The target was the PTS glucose transporter subunit IIA from Citroniella saccharovorans.

Target sequence: MFSPAEGEIIALDQVEDELFSKKMLGDGFAVIPSDGNFYAPCSGTITLFHKANHAFGITTEDGLEVLVHVGLDTVELGGEGFTPILSEGQKVQAGDLILKTNLKLLEDRGLKTVTPVTIVNFQDYSISDINYKADFKTPVLQYEKIG

Starting nanobody (VHH), numbered sequentially along the chain: QVQLVESGGGPVEAGGSLRLSCAASGRDLRANDVAWFRQAPGKEREFLSVLSLAIEYESIADSVKGRFTMSRDPAKITVYLQMNGLKPEDTAVYYCAAAKPKTLFITEDESDFDDWGQGTQVTVSS

All structures and binding outcomes here were predicted by computation, and none was measured.

The first design combined Glu56His, Lys102Tyr and Phe105Tyr, and its predicted affinity trailed that of the starting sequence. In CDR2, Glu56 had made a backbone hydrogen bond to target His50 and rested on target Val75. In CDR3, Lys102 had only grazed the target, while Phe105 lay against target Thr47. The variant could not be placed reliably on the target, so no single mutation could be blamed, and the start remained the parent sequence.

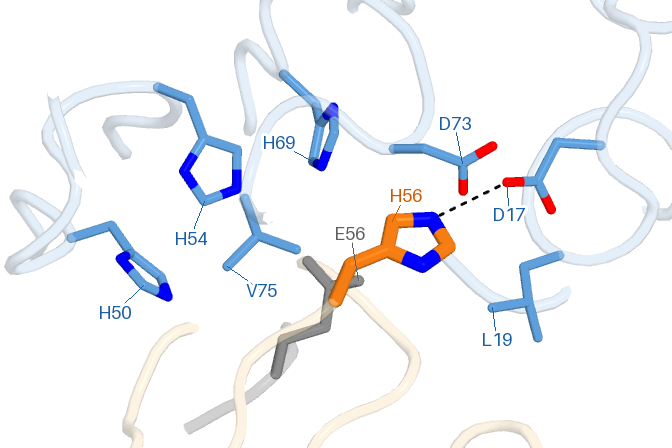
Glu56His, with the old side chain in gray, the new one in orange and target residues, including His50, His54 and Val75, in blue. Each close-up shows one of several predicted models, with close polar atoms joined by dashes; the description keeps to bonds found in a majority of the models.

The binder was next changed by Ser52Arg, and a large enhancement of predicted binding followed. Ser52 in CDR2 had no stable contact, and the arginine only brushed target Leu25. Elsewhere, however, binder Arg30 and Ala54 gained packing against target Leu19, and binder Tyr57 against target Leu48. The longer side chain may therefore have acted indirectly, settling the loops onto these hydrophobic residues. This design became the parent sequence.

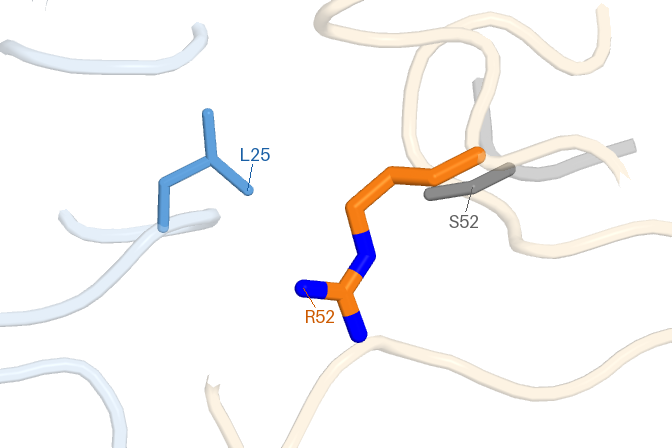
Ser52Arg beside target Leu25.

For modelled binding, the combination of Arg30Ile, Thr103Ile and Phe105Val was very harmful. Arg30 in CDR1, initially paired with target Glu18, formed a salt bridge with target Asp17 in the parent sequence. Isoleucine packed against target Leu19 and Met24 but had no charge to offer. Ile103 gained packing and a backbone hydrogen bond around target Glu65, whereas Val105 lost hold of target Thr47. The whole binder shifted, making some new contacts but pulling its Ala54 and Tyr57 off their target leucines. The added contacts apparently did not repay the losses.

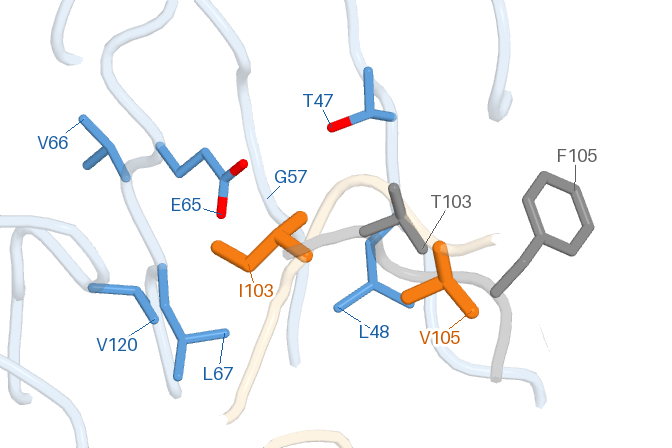
Thr103Ile and Phe105Val near target Thr47, Leu48 and Glu65, with the old binder laid onto the new pose.

In terms of predicted binding, Lys100Leu left the binder about on par with the parent sequence. Neither side chain at this CDR3 position engaged the target consistently, which probably explains why removing the charge mattered so little. The mutation was not kept in this round.

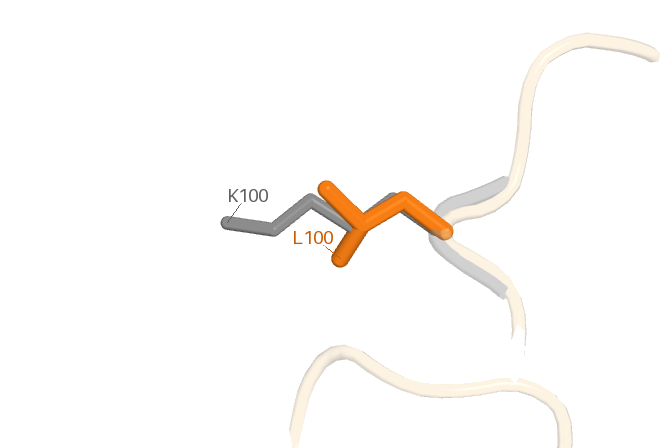
Lys100Leu, with no target residue close enough to be drawn.

The computed affinity of the design carrying Asp28Asn, Lys100Leu and Phe105Leu came out ahead of the parent sequence. Position 28 in CDR1 had no lasting contact before or after, and Leu100 just reached target Met24. Leu105 lightly touched target Thr47 and Leu48, where phenylalanine had packed against Thr47. These contacts did not explain the gain. Lys100Leu had been neutral alone, suggesting a role for the other mutations or for the combination, and all three were carried forward.

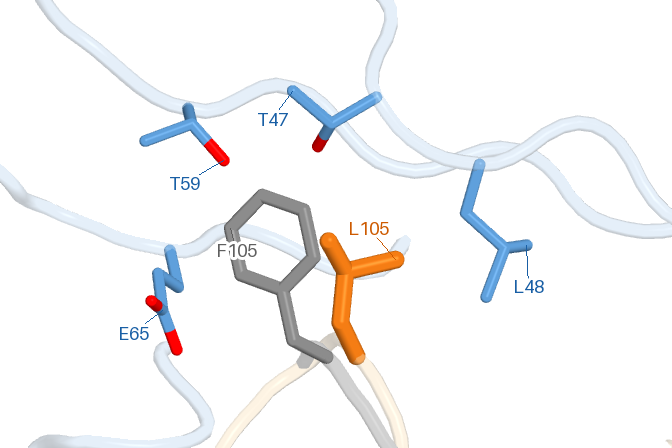
Phe105Leu among target Thr47, Leu48, Thr59 and Glu65.

The predicted affinity conferred by Glu56Gly fell short of that of the new parent sequence. Glycine kept the backbone hydrogen bond to target His50 but lost the packing against target Val75. Although glutamate is charged at its tip, its methylene groups can cover a hydrophobic neighbour. Losing that cover, perhaps along with some loop rigidity, was the likely cost.

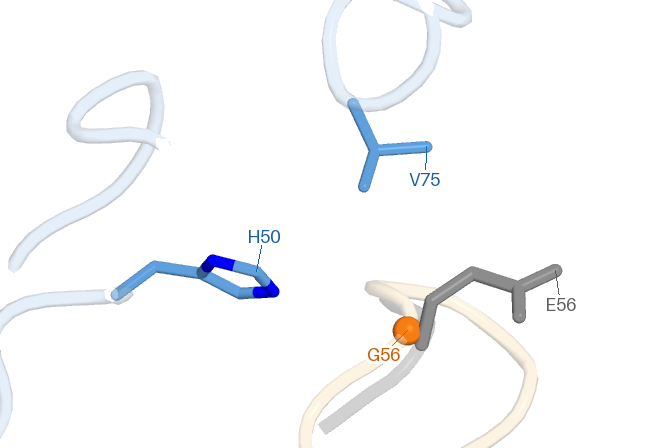
Glu56Gly with target His50 and Val75.

Changing the binder by Tyr57Pro impaired modelled binding. The CDR2 tyrosine had lain against target Leu48 and His50, and proline held on to neither. Binder Glu56 also lost its backbone hydrogen bond to target His50, and binder Leu104 its packing against target Leu48. Proline restricts the backbone and lacks an amide hydrogen, so it may have distorted the loop as well as removing a broad contact surface.

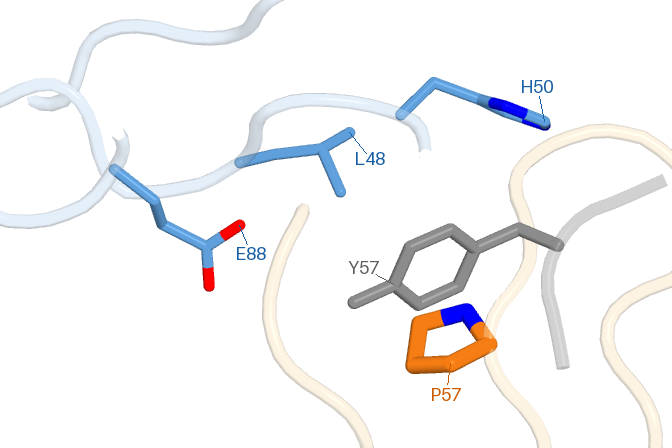
Tyr57Pro with target Leu48, His50 and Glu88.

Together, Ala31Gly, Glu56Gly and Thr103Ser were harmful to predicted binding. Ala31 in CDR1 had sat against target Met24, while glycine only skimmed it and target Leu19. Gly56 lost the packing against target Val75 and, this time, the hydrogen bond to target His50. Ser103 gained a hydrogen bond to target Glu65, and binder Arg30 a salt bridge to target Asp73, but these polar additions seemed not to compensate. The result agreed with that of Glu56Gly alone, though the other mutations may have contributed.

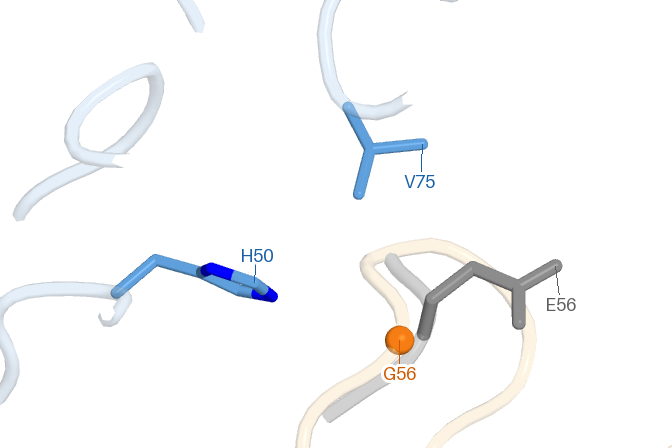
Glu56Gly in the triple mutant, with target His50 and Val75.

Ala54Arg was predicted to make the binder far inferior to the parent sequence. The small CDR2 alanine had nestled against target Leu19 and Leu25, and with arginine there no dependable binding pose emerged. A long, charged side chain presumably could not fit a hydrophobic spot suited to a methyl group, even with acidic target residues nearby.

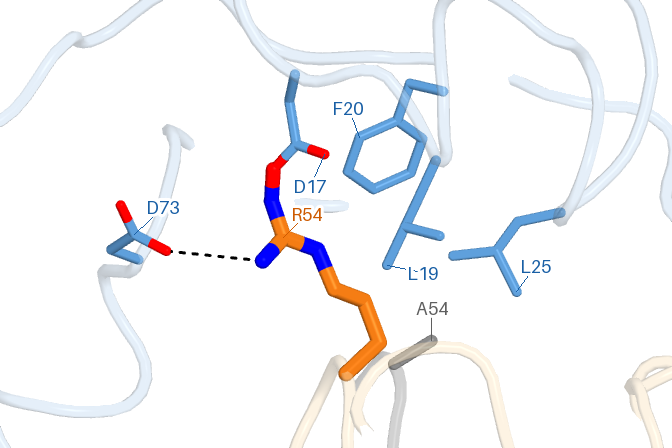
Ala54Arg with target Asp17, Leu19, Phe20, Leu25 and Asp73.

Set against the parent sequence, the Tyr57Ile variant came out ahead in computed affinity. Isoleucine packed against target Leu48 and His50, just as tyrosine had, so neither the aromatic ring nor its hydroxyl appeared necessary. The unchanged partners left the gain unexplained, although a compact, branched side chain may have fitted them more snugly without constraining the backbone as proline would. This design became the parent sequence.

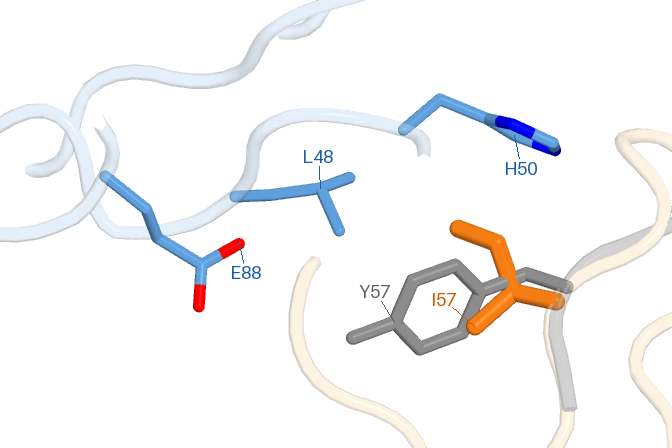
Tyr57Ile with target Leu48, His50 and Glu88.

The affinity expected from Asp33Asn trailed that of the parent sequence. Neither residue at this CDR1 position made a persistent target contact, yet CDR3 responded. Binder Thr103 gained a hydrogen bond to target Glu65, while binder Leu104 lost its packing against target Leu48 and Gly57. The aspartate may have helped to position CDR3 from within the nanobody, which would explain why so conservative a mutation mattered.

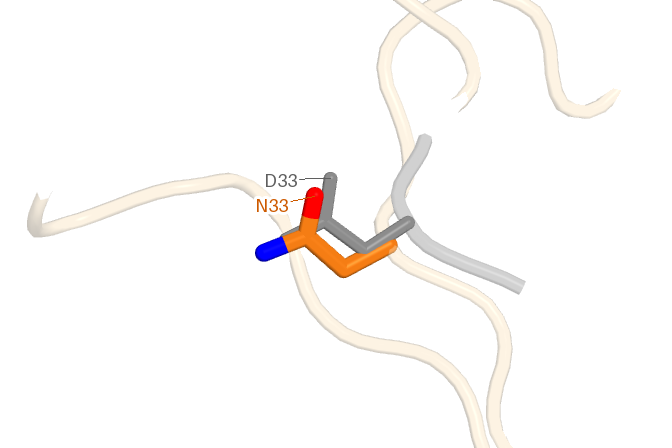
Asp33Asn, with no target residue near enough to be shown.

The binder was then changed by Ala54Gly, Glu56Gly and Thr103Ser, and predicted binding weakened. Without its methyl group, position 54 left target Leu25 and scarcely reached target Leu19. Gly56 retained the backbone hydrogen bond to target His50 but gave up target Val75. Ser103 again bonded to target Glu65, and binder Ile55 picked up packing against target Leu25. The trimmed CDR2 side chains plausibly outweighed these gains, though the effect of Ala54Gly was not isolated.

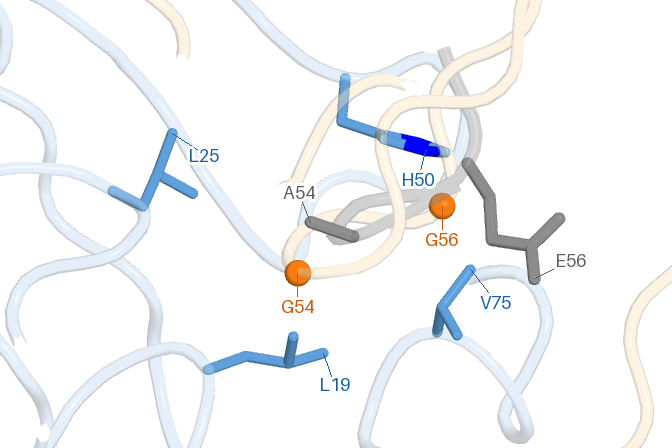
Glu56Gly and Ala54Gly with target Leu19, Leu25, His50 and Val75.

On its own, Thr103Ser was essentially inconsequential for modelled binding. Threonine had made only glancing contact with target Glu65 and Val120, and serine formed a hydrogen bond to that glutamate. Such a bond can yield little because both partners must give up bonds to water. This suggested that the glycines were the liability in both earlier designs containing Thr103Ser. The parent sequence was retained.

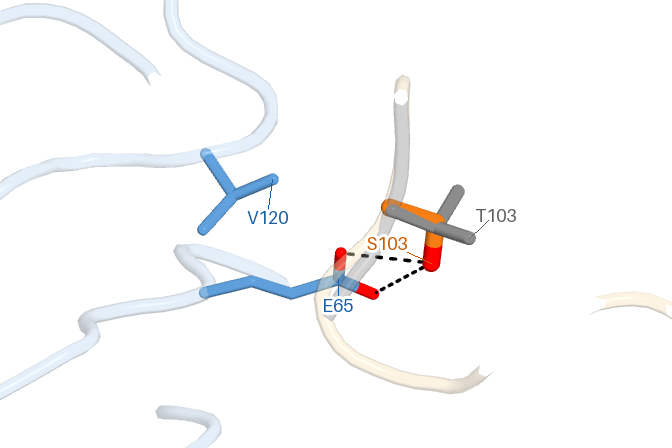
Thr103Ser with target Glu65 and Val120.

In terms of predicted binding, Ile55Gly, Ile57Thr and Pro101Gly together left the binder far below the parent sequence. Ile55 had made a backbone hydrogen bond to target His50, Ile57 had covered target Leu48 and His50, and Pro101 in CDR3 had leaned on target Leu25. No trustworthy pose was found for the variant. Reduced hydrophobic surface and looser loops were plausible causes, but the mutations could not be judged separately.

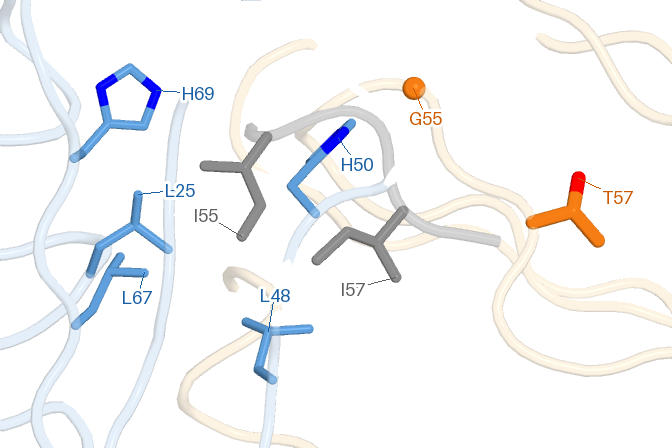
Ile55Gly and Ile57Thr near target Leu25, Leu48 and His50, with the variant laid onto the earlier design's pose.

The computed affinity of the Leu104Phe variant came out behind that of the parent sequence. Leu104 in CDR3 had fitted against target Leu48, Gly57, Glu65 and Leu67, with a backbone hydrogen bond to Glu65. Phenylalanine kept most of this and also reached target Ile58, Val66 and Val120. However, it lost target Leu48, and binder Glu56 came away from target Val75. The larger ring may have altered how the nanobody sat, so that touching more residues did not mean a better fit.

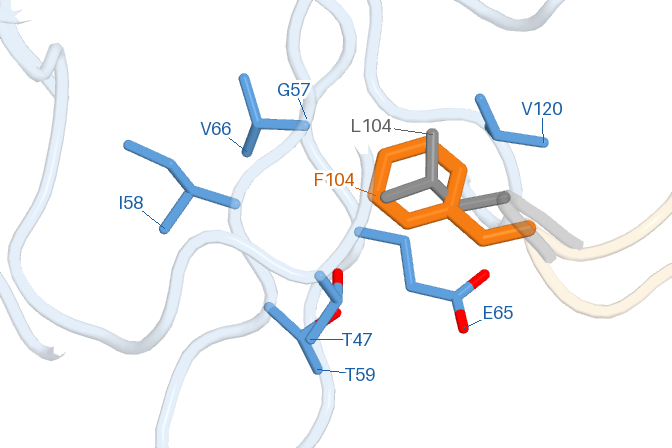
Leu104Phe among target Gly57, Ile58, Glu65, Val66 and Val120.

The best design overall was therefore the one produced by Tyr57Ile, which also carried Ser52Arg, Asp28Asn, Lys100Leu and Phe105Leu. Its predicted binding was far better than that of the start, and its interface was modelled with confidence.

Final sequence: QVQLVESGGGPVEAGGSLRLSCAASGRNLRANDVAWFRQAPGKEREFLSVLRLAIEIESIADSVKGRFTMSRDPAKITVYLQMNGLKPEDTAVYYCAAALPKTLLITEDESDFDDWGQGTQVTVSS

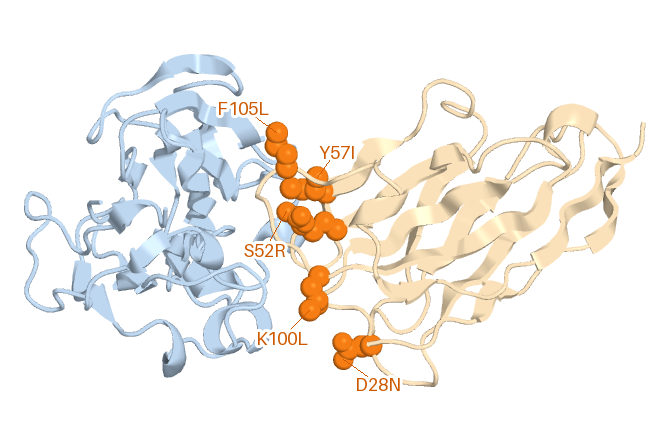
The final complex, with the target in pale blue, the binder in pale orange and side chains that differ from the start as orange spheres.

Overall, the predictions favored a binder that covered the target's hydrophobic residues with closely sized side chains, supported by backbone hydrogen bonds. In CDR2, that meant a small alanine at 54 against target Leu19 and Leu25, and isoleucine at 57 against target Leu48 and His50. Between them, binder Ile55 and Glu56 made backbone hydrogen bonds to target His50, with the glutamate long enough to reach target Val75. In CDR3, leucine was preferred to phenylalanine at 104, where it lay against the target's strands and bonded to target Glu65, while binder Pro101 covered target Leu25. In CDR1, Arg30 paired with target Asp17 and Ala31 met target Met24, though these, like positions 55 and 101, were never mutated alone.

The predictions also favored binder Arg52 and Asp33, despite their having little or no direct contact. They disfavored arginine at 54, glycine at 56, proline at 57 and combinations that stripped contact residues down to glycine, and they gave no clear reward for simply adding a hydrogen bond at 103.